Q: What surface does this antibody Fv cover? Its target is a UPF0033 domain-containing protein from Sphingomonadaceae.

Target sequence: MFVIDARGQPCPWPAVRLARALREAHPMIEIMADDPAAERELTAVAVAAGATIMRLPGELSLLFHVVAPGVVNTSFTPNG

Starting design: VH: EVQLVESGGGLVQPGGSLRLSCAASGFTISDRPIHWVRQAPGKGLEWVGLIHTLIGVIIYDPKFQDRATISADNSKNTAYLQMNSLRAEDTAVYYCARLLRNYLRYWGQGTLVTVSS VL: DIQMTQSPSSLSASVGDRVTITCRASRDINNNLNWYQQKPGKAPKVLIYYTKKLAEGVPSRFSGSGSGTDYTLTISSLQPEDFATYYCLQALDIRYTFGQGTKVEIK

The predicted pose of the binder on its target:
């Protein structure tokens, strides 16, 4: 899994790094951030690339997983 | 304490099917993806696939995609690997594992599947 | 897919020896290389991630190096508990691929 540690980086840098990683065709990306605006900007980058993004619980920092659409074999409704 | 426990291994005839379970404790399986890795006796490790229940995605290695089905039941905190059309080459210990960052940190003890007449 | 080639397939060594195991990726994996140890009848245990970072509780006699396509695991002074099989893993792609393994045996 490709990991981006963007803690300590203000916007737009977490989003710029995610956009580069998505252009490099990484199938799944983990990104950490601590700028309060990062969730909105990372979500916009993922949507524009056709990727799926979700914030993961259980971390002090913002933690996200981003999945490129071309590597998913099966999608299903979460909690089902 | 994070723990993973595989079960459901055993002896099965060629062409048969088996469903393996990965029971998780110390975390909720929707919080992190669960990976399946196998190892044939005396051979190396082979990644089978993953389920990410929070996002709602499943990813397979292409060589298992037509014979394997990964699923989960969040109410039981358990992931599953169903294997169909089993062959002798599918004889292996099957592990489930969970990442920490980019590495598989937490592993179960494994469950042995033997495909033999 | 990213292929991983490990060398040697096996080696014999004595306690106190310096052991070196190499791993080559089919393309640049940008230091996304992990090392695992496995003892008979046990699950794999991570030793090193991101080429050279020691996992929690791993003794400092284990070290990793390399870049691009070429990576190395070194055990500076082999101990009795280090007789095991070692695997490299590319961690760039979530569809993980392992090297074929290196069995370290007592001489």
């Amino acid at each position: 899994m490709f990991v981006i540690d963007a803690r300590g980086q203000p916007c737009p840098w977490p989003a710029v790094r995610l956009a580069r990683a998505l252009r490099e065709a990484h199938p799944m990306i983990e990104i950490m951030a601590d700028d309060p605006a990062a969730e909105r900007e990372l979500t916009a980058v993922a949507v524009a690339a056709g990727a799926t993004i979700m914030r993961l619980p259980g971390e002090l920092s913002l933690l996200f997983h981003v999945v490129a659409p071309g590597v998913v074999n099966t999608s299903f409704t979460p909690n089902g | 304490e994070v723990q993973l426990v595989e079960s459901g291994g055993g002896l099965v005839q060629p062409g048969g099917s088996l469903r393996l379970s990965c029971a998780a404790s110390g975390f909720t399986i929707s919080d992190r993806p669960i990976h399946w890795v196998r190892q044939a006796p005396g051979k190396g490790l082979e990644w089978v696939g993953l389920i990410h229940t929070l996002i709602g995605v499943i990813i397979y290695d292409p060589k298992f995609q037509d014979r394997a089905t990964i699923s989960a039941d969040n109410s039981k905190n358990t992931a599953y690997l169903q294997m169909n059309s089993l062959r002798a080459e599918d004889t292996a210990v099957y592990y489930c594992a969970r990442l920490l960052r980019n590495y598989l940190r937490y592993w179960g003890q494994g469950t042995l599947v033997t495909v033999s007449s | 897919d990213i292929q991983m080639t490990q060398s040697p397939s096996s080696l014999s060594a004595s306690v106190g020896d310096r052991v070196t195991i190499t791993c080559r990726a089919s393309r640049d994996i940008n230091n996304n290389l992990n090392w695992y140890q496995q003892k008979p009848g046990k699950a794999p245990k991570v030793l090193i991630y991101y080429t050279k970072k020691l996992a929690e509780g791993v003794p400092s006699r284990f070290s990793g190096s390399g870049s691009g396509t070429d990576y190395t695991l070194t055990i500076s002074s082999l101990q009795p508990e280090d007789f095991a099989t070692y695997y490299c893993l590319q961690a760039l792609d979530i569809r993980y691929t392992f090297g074929q393994g290196t069995k370290v045996e007592i001489k």

A: A largely hydrophobic patch of strands and loops. The heavy chain lies across the strands and the target's C-terminal tail, while the light chain meets its N-terminus. Every structure and outcome here is computed, with no binding measured. Numbering runs sequentially along each chain.

Q: With that design as the reference, what do heavy-chain Ile51Leu and Gly56Leu do alongside light-chain Asp93Ser?

A: Computed binding goes down sharply, and no reliable pose emerges. In the reference, CDR-H2's Ile51 touches target Phe76 and Gly56 hydrogen-bonds to its backbone. A side chain at 56 may crowd that pairing.

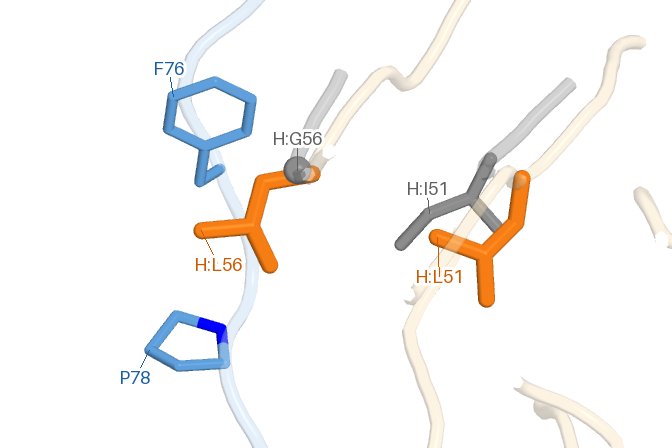
Heavy-chain Gly56Leu and Ile51Leu near target Phe76 and Pro78, with old side chains gray, new ones orange and target residues blue. Only one of the repeated predictions is pictured each time, with dashes for its possible hydrogen bonds; some don't hold up in repeat predictions, and the text doesn't count them.

Q: What about heavy-chain Ile58Ala and Leu99Val with light-chain Tyr96Trp?

A: This is a far poorer predicted binder, with an uncertain pose. Alanine plausibly covers less of target Thr74 and Phe76 than isoleucine, and the other changes alter both CDR3 loops' contacts with target Met1.

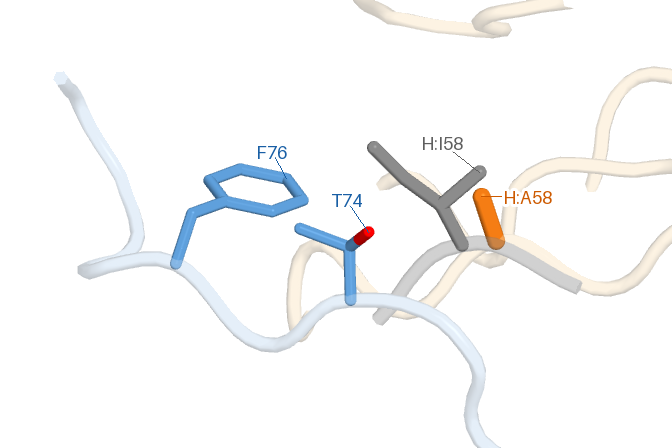
Heavy-chain Ile58Ala, laid onto the earlier pose, beside target Thr74 and Phe76.

Q: Heavy-chain Pro33Leu, plus light-chain Asn32Glu and Ile94Leu?

A: Computed binding goes down. CDR-H1 position 33 trades target His65 for Met1 and Met28, which Leu94 still touches, while Glu32 makes little contact. Heavy-chain Arg32 and Leu54 lose target Leu56, possibly costing hydrophobic burial.

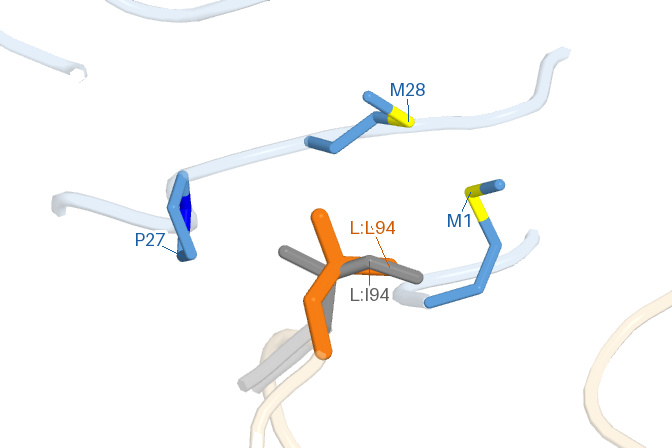
Light-chain Ile94Leu with target Met1, Pro27 and Met28.

Q: How do heavy-chain Asp31Tyr, Val57Ile and Arg101Thr fare?

A: They give a much poorer predicted binder that cannot be placed confidently. Threonine cannot reproduce the salt bridge from CDR-H3's Arg101 to target Glu59, one possible cause.

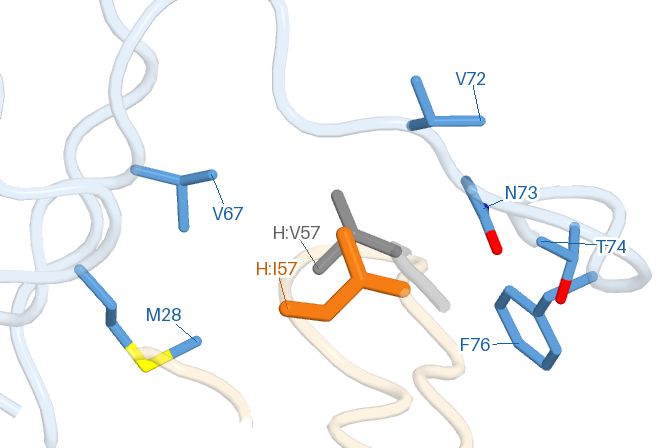
Heavy-chain Val57Ile near target Val67, Val72 and Asn73.

Q: And heavy-chain Ile55Leu with light-chain Tyr50Ile?

A: The variant is a better predicted binder and becomes the reference, carrying both changes forward. Leu55 keeps target Thr52, Met54, His65 and Val67 and adds Ile53, so its shape may suit these strands. CDR-L2 position 50 releases target Val3, which heavy-chain Arg101 picks up, and heavy-chain Asn102 reaches target Met1.

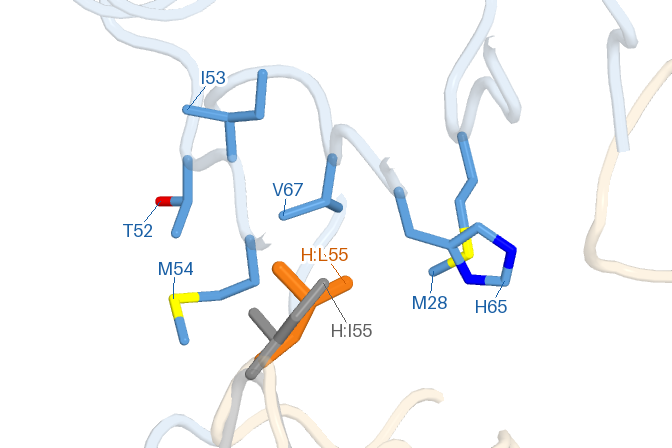
Heavy-chain Ile55Leu against target Thr52, Ile53, Met54, His65 and Val67.

Q: What follows from heavy-chain Asp31Phe and Ile58Leu with light-chain Asp93Ser?

A: Computed binding is about level, so the reference stays. The pose moves: Phe31 adds target Leu56 to Pro57, while Leu58 loses target Thr74 and Phe76 but keeps a backbone hydrogen bond to Asn73. Gains and losses may cancel.

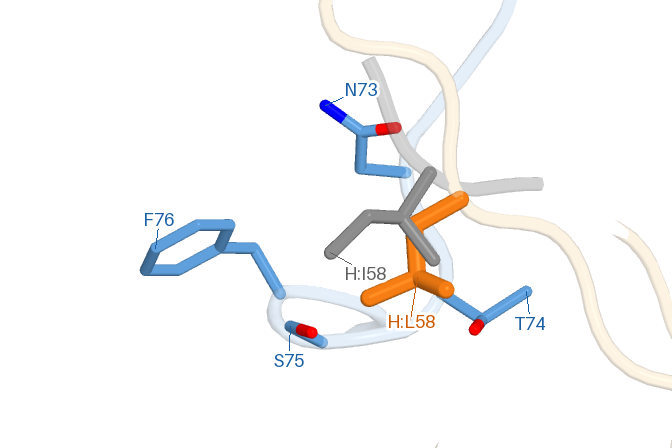
Heavy-chain Ile58Leu along target Asn73, Thr74 and Phe76.

Q: Heavy-chain Arg32Tyr and Val57Phe, with light-chain Leu92Ile?

A: Computed binding goes down steeply, leaving no dependable pose. Arg32 lies against target Leu56 and hydrogen-bonds to Pro57's backbone, which a stiffer tyrosine may not manage. Phenylalanine could also be bulky beside target Val72.

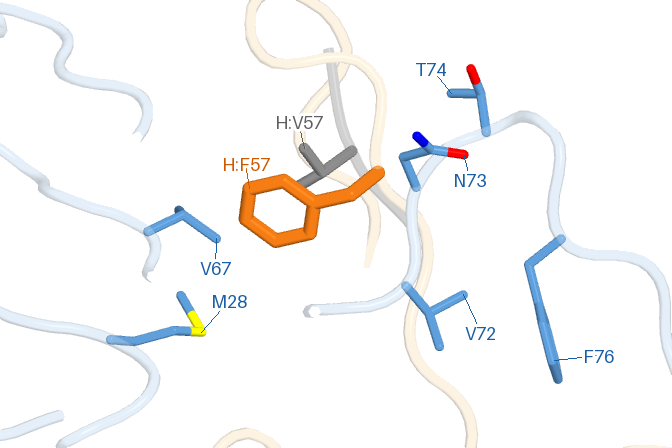
Heavy-chain Val57Phe near target Val67, Val72 and Phe76.

Q: What about two threonines, heavy-chain Asn102Thr and light-chain Tyr96Thr?

A: The result is a far poorer predicted binder, its placement unresolved. Both original residues meet target Met1, Tyr96 by a hydrogen bond to its backbone. Threonine may be too short to hold the N-terminus.

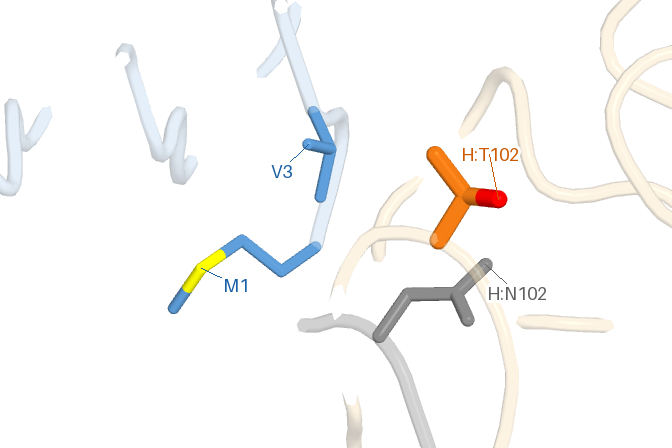
Heavy-chain Asn102Thr beside target Met1 and Val3.

Q: Heavy-chain Thr53Leu together with light-chain Asn32Phe?

A: Computed binding goes down a long way. In CDR-L1, Phe32 engages target Phe2 and His26, where asparagine makes only glancing contact. But the pose shifts, and heavy-chain positions 51 and 53 lose target Phe76, which may outweigh that gain.

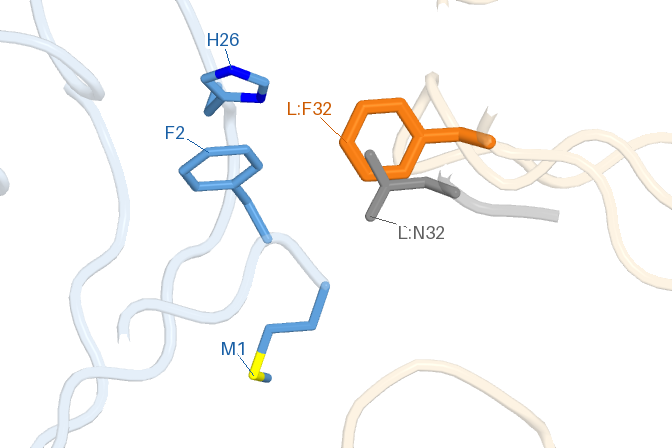
Light-chain Asn32Phe with target Met1, Phe2 and His26.

Q: How does heavy-chain Pro33Leu do with light-chain Asp93Leu and Tyr96Phe?

A: It is a much poorer predicted binder, without a trustworthy pose. Phenylalanine lacks Tyr96's hydroxyl for bonding to target Met1, and leucine lacks the rigidity of Pro33 beside target His65. Either could matter.

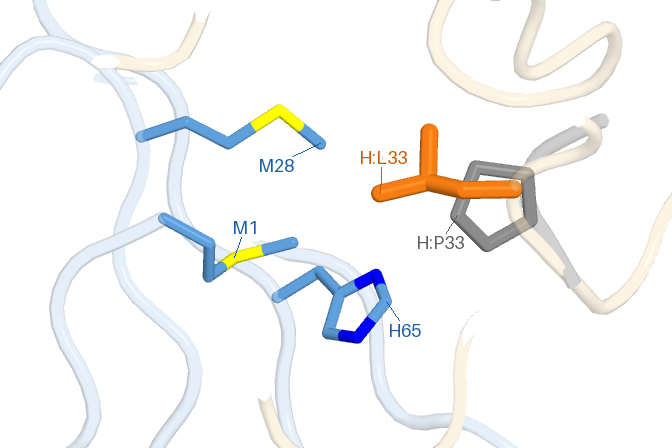
Heavy-chain Pro33Leu near target Met1, Met28 and His65.

Q: And heavy-chain Ile58Leu with light-chain Ile94Tyr?

A: Computed binding goes down heavily. In CDR-L3, Tyr94 gives up target Met1, keeps Met28 and reaches Pro27 and Val71. Leu58 retains target Phe76 but loses its backbone bonds to the tail. Since Ile58Leu also appears in a level variant, suspicion leans toward the bulky tyrosine.

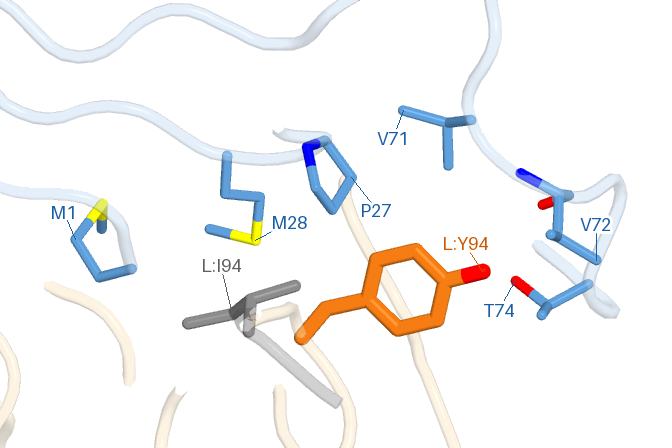
Light-chain Ile94Tyr among target Met1, Pro27, Met28 and Val71.

Q: What happens with heavy-chain Arg32Val and Pro33Gln?

A: They make a far poorer predicted binder with no settled pose. Valine has no side-chain donor for target Pro57's backbone, and flexible glutamine may loosen CDR-H1 over target His65.

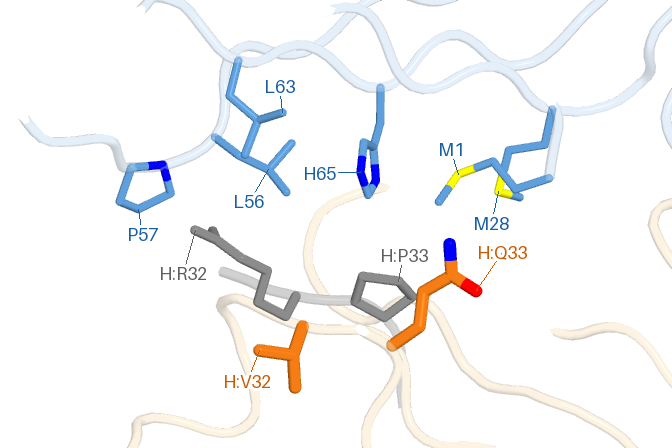
Heavy-chain Arg32Val and Pro33Gln near target Leu56, Pro57 and His65.

Q: Heavy-chain His52Tyr and Thr53Leu, plus light-chain Arg95Pro?

A: Computed binding goes down greatly, and the pose is uncertain. His52 hydrogen-bonds to target His65, a geometry the longer tyrosine may miss. Proline could also reshape CDR-L3, although Arg95 only grazes target Pro27.

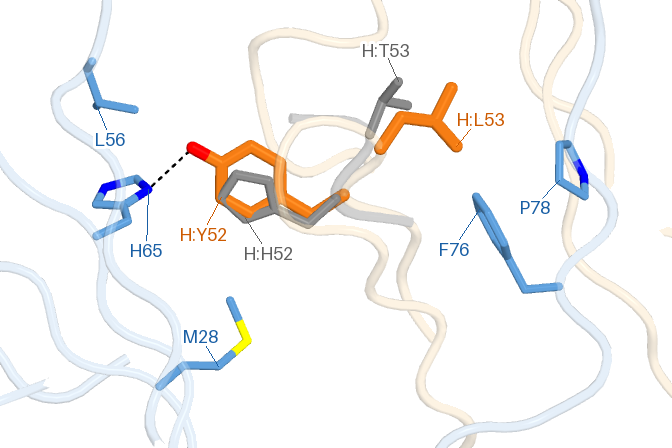
Heavy-chain His52Tyr and Thr53Leu near target Met28, His65 and Phe76.

Q: What of heavy-chain Gly56Tyr, Ile59Thr and Arg101Asn?

A: This variant is a much poorer predicted binder. Tyr56 rests on target Phe76 and Pro78 but loses glycine's backbone bond, and Thr59 has no stable contact. Short, neutral Asn101 forfeits arginine's salt bridge, by now with target Glu30, and its packing on Val3 and Met32, probably a costly loss.

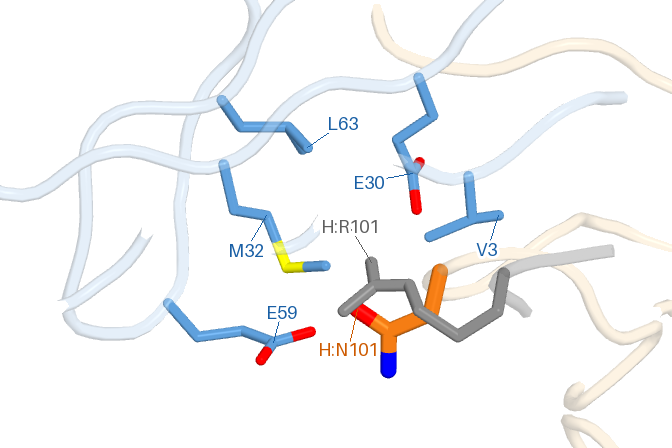
Heavy-chain Arg101Asn facing target Val3, Glu30 and Met32.

Q: Heavy-chain Arg32Asn with light-chain Ile94Val?

A: Computed binding goes down sharply, with no convincing pose. Both side chains shorten, so they may fall short of target Leu56 and Pro57 on the heavy-chain side and Met1 and Met28 on the other.

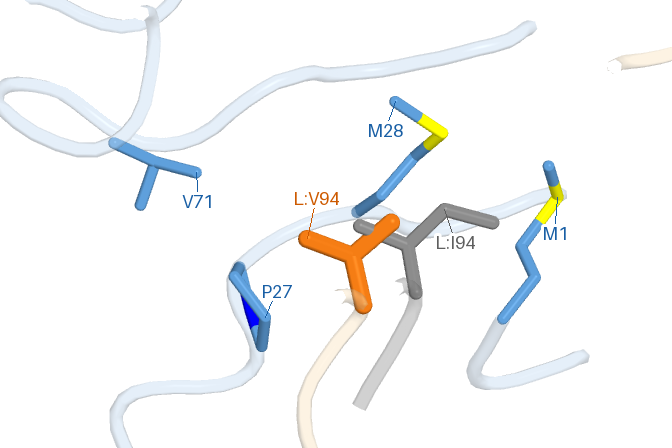
Light-chain Ile94Val near target Met1 and Met28.

Q: How about heavy-chain Val57Leu with light-chain Asn30Thr and Leu92Tyr?

A: Computed binding goes up, and all three changes enter the new reference. Leu57 moves from target Val72 to Asn73. Thr30 meets target His26, whereas asparagine only brushes Phe2, and position 92 trades target Phe2 and His26 for Pro27, a natural partner for an aromatic ring. Heavy-chain Asn102 gains a hydrogen bond to target Met1's backbone. The credit cannot be divided.

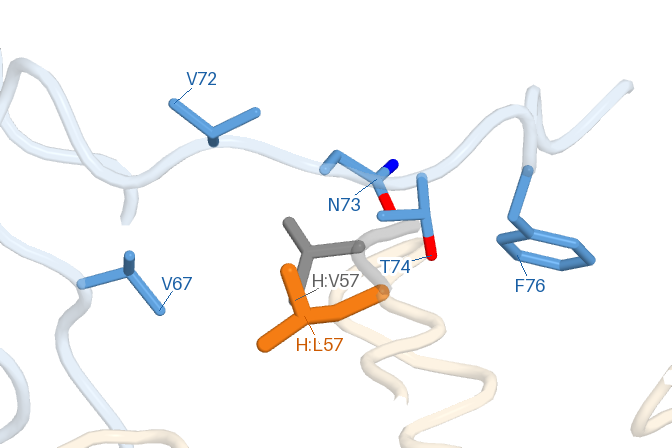
Heavy-chain Val57Leu beside target Val72, Asn73 and Thr74.

Q: Light-chain Thr30Tyr, Asn32Ser and Tyr96Arg?

A: That gives a poorer predicted binder. Tyr30 adds target Phe2 to His26, Ser32 hydrogen-bonds to target Met1's backbone, and position 96 still only skims Met1. However, heavy-chain Arg101 swaps target Glu30 for Glu59 and nears target Arg7, whose like charge may repel it.

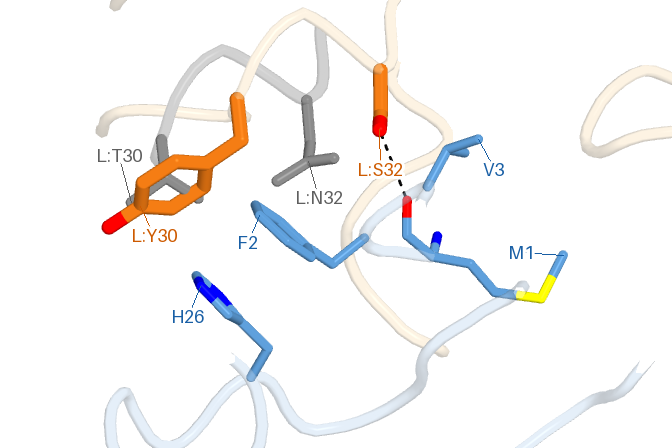
Light-chain Thr30Tyr and Asn32Ser with target Met1, Phe2 and His26.

Q: And heavy-chain His52Ser with Leu54Tyr?

A: Computed binding goes down steeply, and no firm pose remains. Serine may not reach target His65, and tyrosine may fit poorly where Leu54 nestles against target Met54 and Leu56.

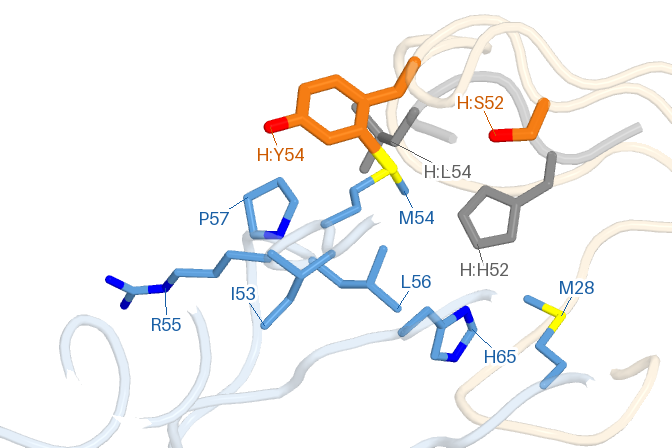
Heavy-chain Leu54Tyr and His52Ser near target Met54, Leu56 and His65.

Q: Which design comes out best overall?

A: The one with heavy-chain Ile55Leu and Val57Leu and light-chain Asn30Thr, Tyr50Ile and Leu92Tyr. It is a far better predicted binder than the start, with a confidently modelled interface in which Ile50 now touches target Val3.

Final design: VH: EVQLVESGGGLVQPGGSLRLSCAASGFTISDRPIHWVRQAPGKGLEWVGLIHTLLGLIIYDPKFQDRATISADNSKNTAYLQMNSLRAEDTAVYYCARLLRNYLRYWGQGTLVTVSS VL: DIQMTQSPSSLSASVGDRVTITCRASRDITNNLNWYQQKPGKAPKVLIYITKKLAEGVPSRFSGSGSGTDYTLTISSLQPEDFATYYCLQAYDIRYTFGQGTKVEIK

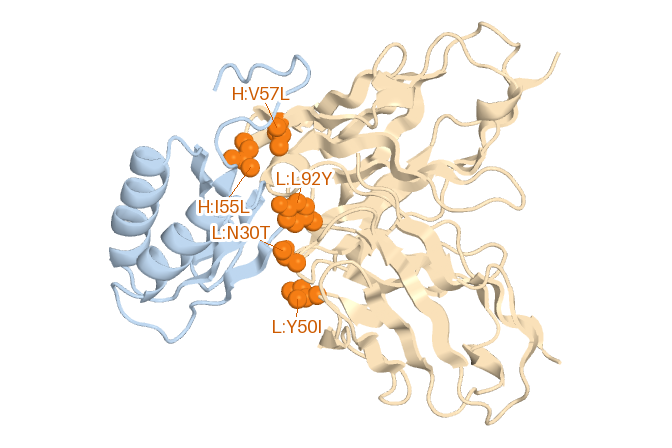
The final complex, with the target pale blue, the binder pale orange and changed side chains as orange spheres.

Q: So what does this target want from a binder?

A: The predictions favor heavy-chain leucines at 54 and 55 over target Met54, Leu56 and Val67, with His52 bonding to target His65. Heavy-chain Gly56, Leu57 and Ile58 follow the target's tail, combining backbone hydrogen bonds with aliphatic packing. Long, positive heavy-chain Arg32 and Arg101 pair with target Glu59 and Glu30, respectively. Heavy-chain Asn102 and light-chain Ala91 bond to target Met1's backbone, while light-chain Thr30, Tyr92 and Ile94 cover target His26, Pro27 and Met28.

They disfavor replacing either arginine, heavy-chain Pro33, His52 or Gly56, or light-chain Ile94 or Tyr96, as well as adding aromatic bulk to CDR-H2. Because every variant combines changes, these are patterns across variants, and no single residue's effect is isolated.